Substitutions in a nanobody against a NIPSNAP domain-containing protein

The target is a NIPSNAP domain-containing protein from a Deltaproteobacteria bacterium.

Target sequence: MIYFVHEFDRRLEVSDVQMIEIYRALAEGWEKAWPSNRLLGFFSRRYGLGPDPQYMAIWEMPNFAAFDEWRGQWDRVKDFMQKPEDDFHNAVVHERGRVVEKLFP

Starting nanobody, numbered sequentially along the chain: QVQLQESGGGLVQPGGSLRLSCAASGDFSSDDIMGWYRQAPGHQRELVAVKASDGLTEYTESVKGRFTISRDNARKMVYLQMNSLKPEDTAVYYCNALRIGGGGGRFRIDLYWGQGTQVTVSS

In silico complex, binder last:
């Protein structure tokens, strides 16, 4: 198992409620499109405690072939993924991602 | 853009060895996650080995202990040493680069593929 950490801030004009709804739609689409990938959690920095980015999602994936699965399937899923992807990218700044390994259960 | 060119494929007897090479050119980065995939006729492409920028390696179960991925960032080369080859290792082998982070001020995930090199294991 590998884990993808997806982090970002919302644009000033996007409310917290809107950001949550946008990511929910994105995540539901991703899980439908690529069933081997699973959202473990979507988190927000709270109470002004800790550094940016404000939002963090953690995805569980079997191995690095999950990225080929994602890229090789885009034409199949584009019709239902294009809007969630566009909505997300229009809503965020400081987007970044990294792959991590779980060292403890 | 990253360009990848595989070489070193060929015909080998069961139990034999081959070393695949992958030459990277273009905007190749030492931070790219390098890998080898293979595809047999009538099958989906499958992961064989990955080498991350921090030295972490992963192998598919069927090749563990027989195959070794390595990379030489100074020469922009990635290698797959294949030992104790079996007929089921017969496939086209593809070099892959995975870039997480993107350019142009926005995050993206990019995959780059070589053209492939044929490996045939048969008596």
């Amino acid at each position: 198992m590998i884990y993808f950490v997806h982090e970002f801030d919302r644009r000033l004009e996007v409310s917290d409620v809107q950001m949550i709804e946008i990511y929910r739609a994105l995540a539901e689409g991703w899980e439908k499109a690529w069933p081997s990938n699973r959202l473990l959690g979507f988190f927000s920095r709270r109470y002004g405690l800790g550094p940016d980015p404000q939002y963090m999602a953690i995805w569980e994936m079997p191995n690095f072939a999950a990225f080929d699965e994602w890229r090789g399937q885009w034409d199949r899923v584009k019709d239902f993924m294009q809007k969630p992807e566009d909505d997300f990218h229009n809503a965020v700044v400081h987007e970044r991602g990294r792959v991590v390994e779980k060292l403890f259960p | 853009q990253v360009q990848l060119q595989e070489s070193g494929g060929g015909l080998v007897q069961p139990g034999g060895s081959l070393r695949l090479s992958c030459a990277a050119s273009g905007d190749f980065s030492s931070d790219d996650i390098m890998g080898w995939y293979r595809q047999a006729p009538g099958h989906q492409r499958e992961l064989v080995a990955v080498k991350a920028s921090d030295g972490l390696t992963e192998y598919t179960e069927s090749v563990k202990g027989r195959f070794t991925i390595s990379r030489d960032n100074a020469r922009k080369m990635v290698y797959l040493q294949m030992n104790s080859l079996k007929p089921e290792d017969t496939a086209v082998y593809y070099c892959n680069a995975l870039r997480i982070g993107g350019g142009g001020g926005r995050f993206r995930i990019d995959l780059y593929w070589g053209q492939g090199t044929q490996v045939t294991v048969s008596s």

All structures and binding effects here come from computation, not measurement.

The first design carries E58->L and F107->Q, and is predicted to associate far less readily than the starting nanobody, which remains the baseline. In the binder, E58 of CDR2 only grazes the target, but F107 of CDR3 rests against target F4, E95, R96 and G97. Trading that ring for a polar amide may be the greater cost, though the variant cannot be placed reliably.

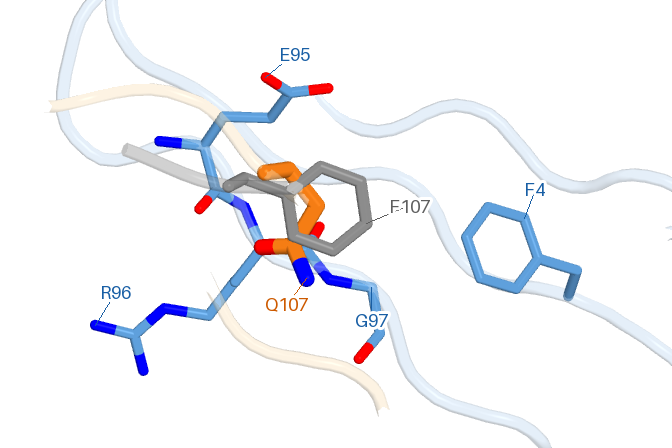
F107->Q beside target F4, E95, R96 and G97, with the old side chain gray, the new one orange and target residues blue. Here and below, any dashes link polar atoms that lie close in one sampled model; the text goes by what most predictions agree on, which may be fewer bonds.

Benchmarked against the baseline, a design with L98->E, R106->K and L111->Y ranks far lower for predicted binding. No dependable pose emerges. Of these CDR3 residues, L98 had covered target F64 and F67, and a carboxylate probably suits those aromatic rings poorly.

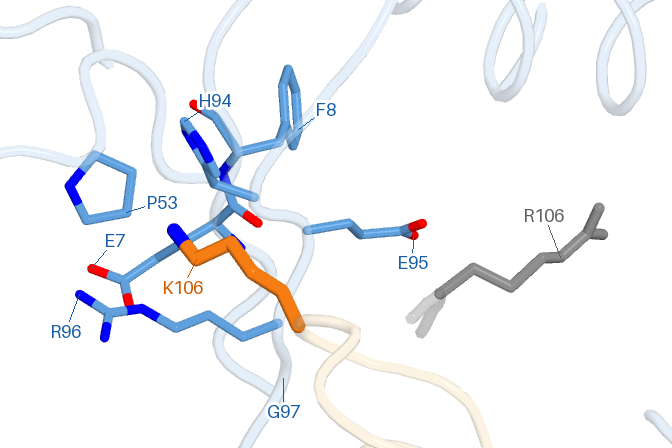
R106->K overlaid on the baseline pose, near target H94, E95 and R96.

Next come G102->S, R106->K and F107->L, and the predicted outcome is an improvement. The binder's new serine hydrogen bonds to the backbone of target E95, and its lysine settles against target H89. Binder L107 keeps most of the ring's contacts and, along with G105, gains a backbone hydrogen bond to target E95, while binder I100 reaches target F4. CDR3 seems to fit more closely, though no single substitution can take the credit. This becomes the baseline.

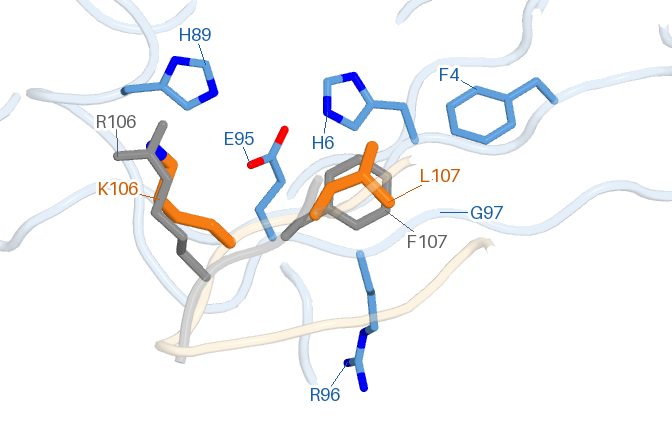
F107->L and R106->K with target F4, H89, E95 and R96.

With G104->D, G105->N and K106->R, predicted binding stays about where it was. Binder N105 adds contact with target V93 and H94, R106 stays against target H89, and D104 finds no lasting partner. The contacts do not explain the lack of gain, and the baseline is kept.

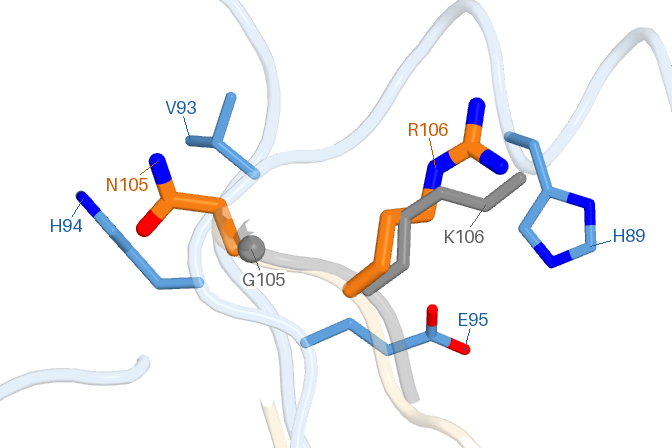
G105->N and K106->R with target H89, V93, H94 and E95.

A design with E58->D, I100->L and I109->T is expected to associate far less readily than the baseline. Binder I100 had touched target F4, F67 and G97, and I109 had touched target F4, F67 and W70. Reshaping one and making the other smaller and polar plausibly spoils the fit to this aromatic patch, but the new pose is uncertain.

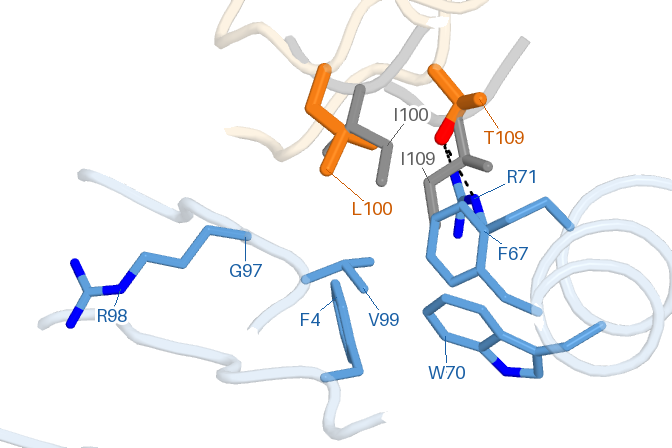
I100->L and I109->T with target F4, F67, W70 and R71.

Set against the baseline, the S102->G, L107->V and D110->E design ranks lower for predicted binding. Glycine gives up the serine's hydrogen bond to target E95, and the shorter valine no longer reaches target F4. Either loss could matter, whereas binder D110 had only brushed target R71.

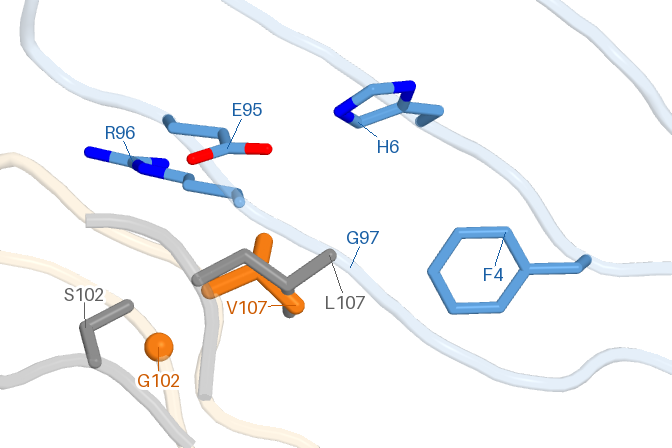
L107->V and S102->G with target F4, E95 and R96.

The binder then receives I100->V, R108->Q and I109->A, and the computed result is a steep decline. The model finds no trustworthy placement. Binder R108 had little contact to lose, so trimming both isoleucines, which would leave less hydrocarbon over the target's aromatic patch, is the likelier cause.

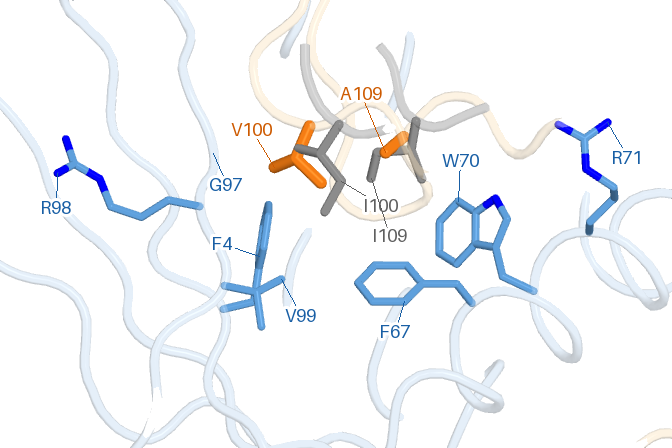
I100->V and I109->A with target F4, F67 and W70.

After G105->D, L107->W and R108->N, predicted binding goes down sharply. Tryptophan may be too bulky where the leucine met target F4, and it or the aspartate could disturb the loop's backbone bonds to target E95. Without a reliable pose, this remains conjecture.

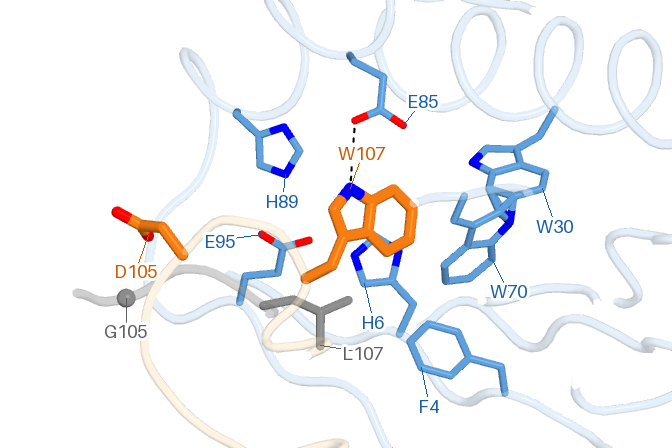
L107->W and G105->D with target F4, H6, H89 and E95.

The G103->R, G105->N and K106->R design is predicted to associate more readily than the baseline, and replaces it. Binder N105 lies against target V93 and hydrogen bonds to the backbone of H94, keeping the backbone bond to E95. Binder R106 stays on target H89. The earlier design with G104->D in place of G103->R gained nothing, so that difference appears to matter. Neither position holds a steady contact, leaving charge or loop shape as possible reasons.

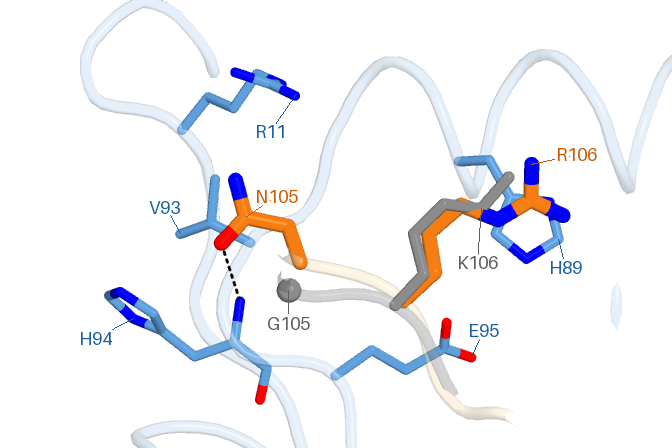
G105->N and K106->R with target R11, H89, V93, H94 and E95.

Compared with this baseline, a design with V50->L, N105->F and D110->W ranks far lower for predicted binding. All three side chains grow, and no convincing complex forms in the model. Phenylalanine cannot supply the asparagine's hydrogen bond to target H94, and leucine in CDR2 may crowd target F64, where valine had fitted.

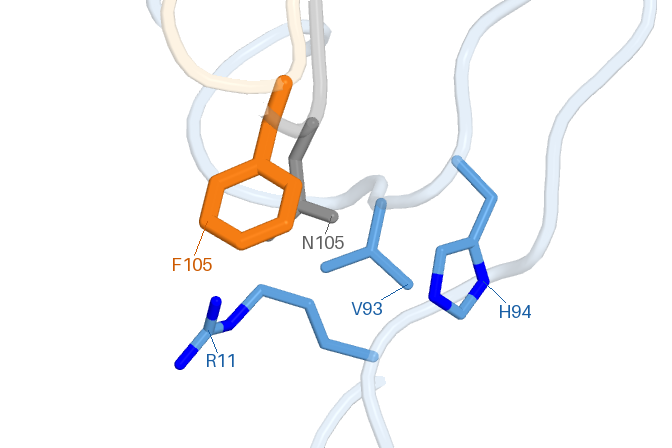
N105->F with target R11, V93 and H94.

The substitutions I33->F in CDR1 and S53->N in CDR2 bring a predicted improvement. The larger ring keeps the contact with target F64 and extends to V99. Binder L56, E58 and L111 gain contacts with target F64, N63 and D68 respectively, although I109 leaves target F4. Since N53 has no steady partner, broader hydrophobic cover by F33 is the likelier explanation. Both substitutions enter the baseline.

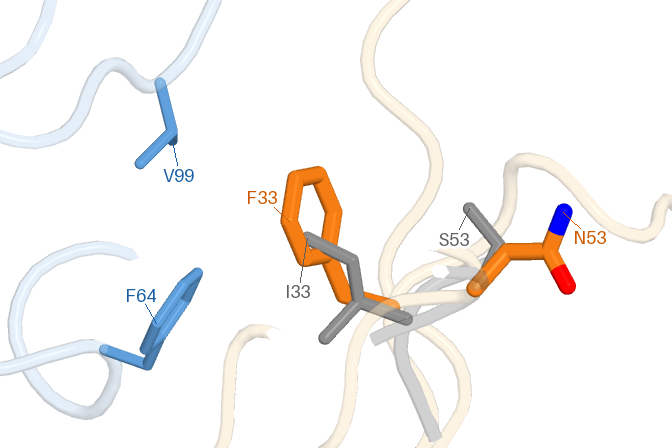
I33->F and S53->N with target F64 and V99.

With R106->P, I109->L and D110->N, predicted binding falls a long way, and the pose is unresolved. In the baseline, binder R106 hydrogen bonds to target H89, which a proline side chain cannot do. Proline may also constrain the loop, and leucine may fit target F67 and W70 less well than isoleucine.

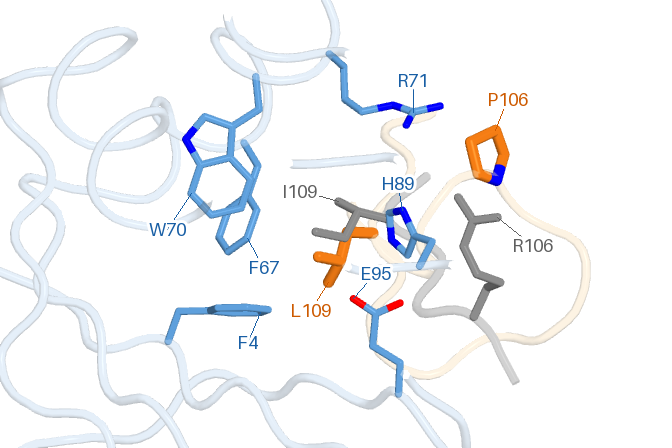
R106->P and I109->L overlaid on the baseline pose, with target F67, W70 and H89.

A design with F33->E, V50->S and I109->P is modelled as associating far less readily than the baseline, and in a different pose. The two polar replacements lose contact with target F64. Proline touches target F4 and F67 but lacks an amide hydrogen, and the backbone bond to target R71 disappears. Lost hydrophobic cover and lost backbone bonding may both contribute.

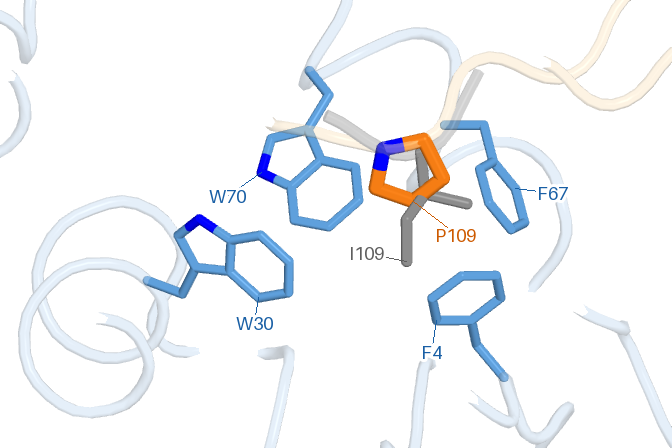
I109->P with target F4, W30, F67 and W70, the baseline binder overlaid on the variant's pose.

Benchmarked against the baseline, the V50->F, L98->F and S102->R design ranks far lower for computed binding. Binder F98 retains target F64 and F67, but F50 loses its contact. R102 trades the serine's hydrogen bond for a place beside target R96, where like charges probably repel. Binder E58 similarly nears target E101, and the salt bridge from framework R45 to target D68 breaks.

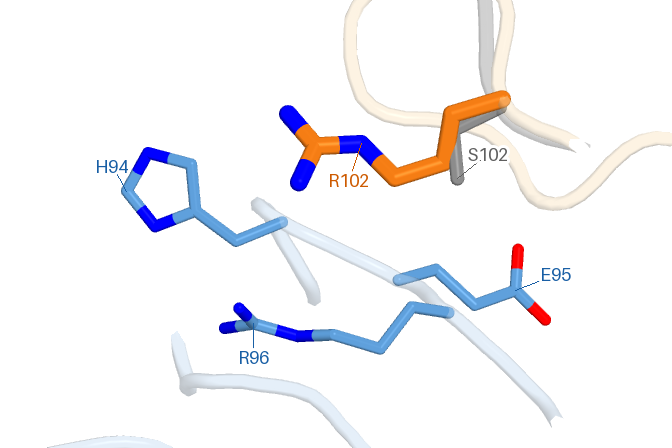
S102->R with target H94, E95 and R96.

Changing the binder by S102->I, N105->L and L107->I gives a large predicted decline. Its placement is unreliable, but the first two substitutions remove side chains that hydrogen bonded to the target backbone at E95 and H94. This stretch seems to call for polar partners.

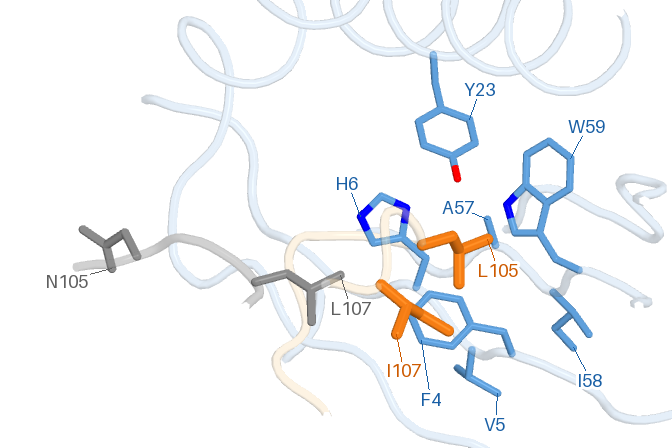
N105->L and L107->I overlaid on the baseline pose, near target F4, H6 and W59.

For L56->R, L98->G and D110->N, expected binding drops steeply. None of the new residues holds a target contact, and the binder's R45 loses its salt bridge to target D68. Both leucines had covered target F64, and L98 also F67, so uncovering those rings is a plausible cause.

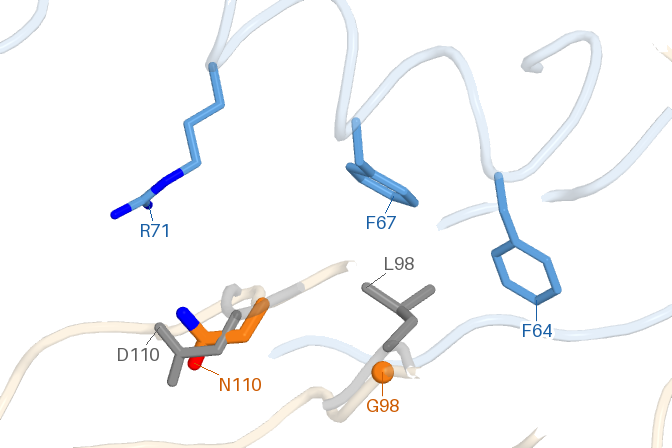
L98->G and D110->N with target F64, F67 and R71.

The L56->F, I100->L and S102->T design is predicted to associate less readily than the baseline. Binder F56 keeps target F64 and adds E101, but L100 leaves target F4, F67 and G97 for R98, and T102 loses the hydrogen bond to target E95. Even conservative substitutions can apparently upset a close fit.

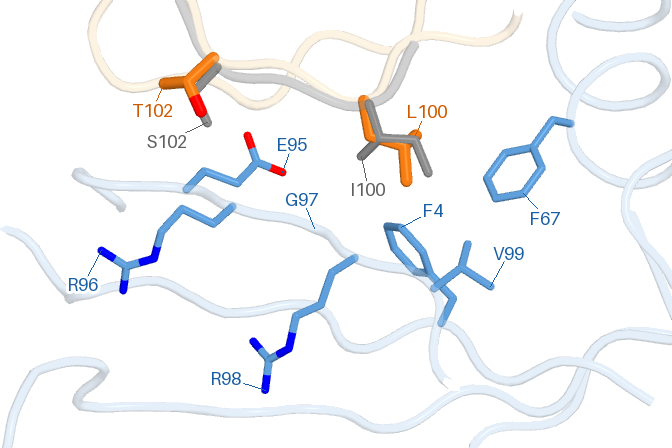
I100->L and S102->T with target F4, F67, E95 and R98.

Against the baseline, a design with V50->R, R106->K and L111->Y ranks far lower for predicted binding. Tyrosine gains hydrogen bonds to target D68, but lysine loses target H89, and arginine brings a charge against target F64. Binder R45, L47 and L98 also lose their contacts with target D68, N63 and F67 respectively. Lysine at 106 was part of an earlier gain, so the other two substitutions are the stronger suspects.

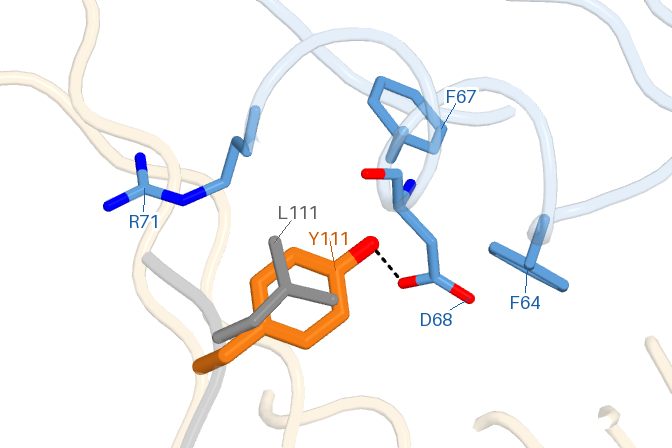
L111->Y with target F64, F67, D68 and R71.

The best design carries I33->F, S53->N, G102->S, G103->R, G105->N and F107->L, with position 106 back at its original arginine. It is predicted to bind far better than the start, through a confidently modelled interface.

Final sequence: QVQLQESGGGLVQPGGSLRLSCAASGDFSSDDFMGWYRQAPGHQRELVAVKANDGLTEYTESVKGRFTISRDNARKMVYLQMNSLKPEDTAVYYCNALRIGSRGNRLRIDLYWGQGTQVTVSS

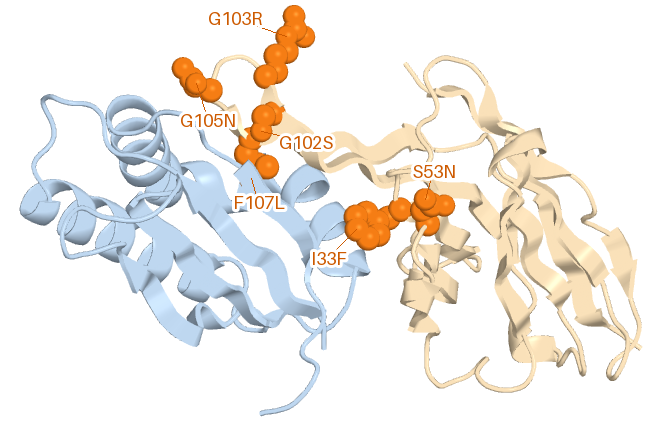
The final complex, with the target pale blue, the binder pale orange and side chains that differ from the start as orange spheres.

The predictions favor a binder that covers the target's aromatic residues with well-fitted hydrophobic side chains: F33, V50, L56 and L98 around target F64, and isoleucines at 100 and 109 across target F4, F67 and W70. Along the target backbone at H94 and E95, they favor small hydrogen-bonding partners, S102 and N105, with leucine at 107 reaching target F4 and arginine or lysine at 106 against target H89. The salt bridge from binder R45 to target D68 also appears worth preserving.

Because the substitutions came in groups, these preferences are inferences. They argue against charge or lost bulk over the aromatic patch, larger side chains at binder positions 50 and 102, proline at 106 or 109, and treating leucine and isoleucine as interchangeable.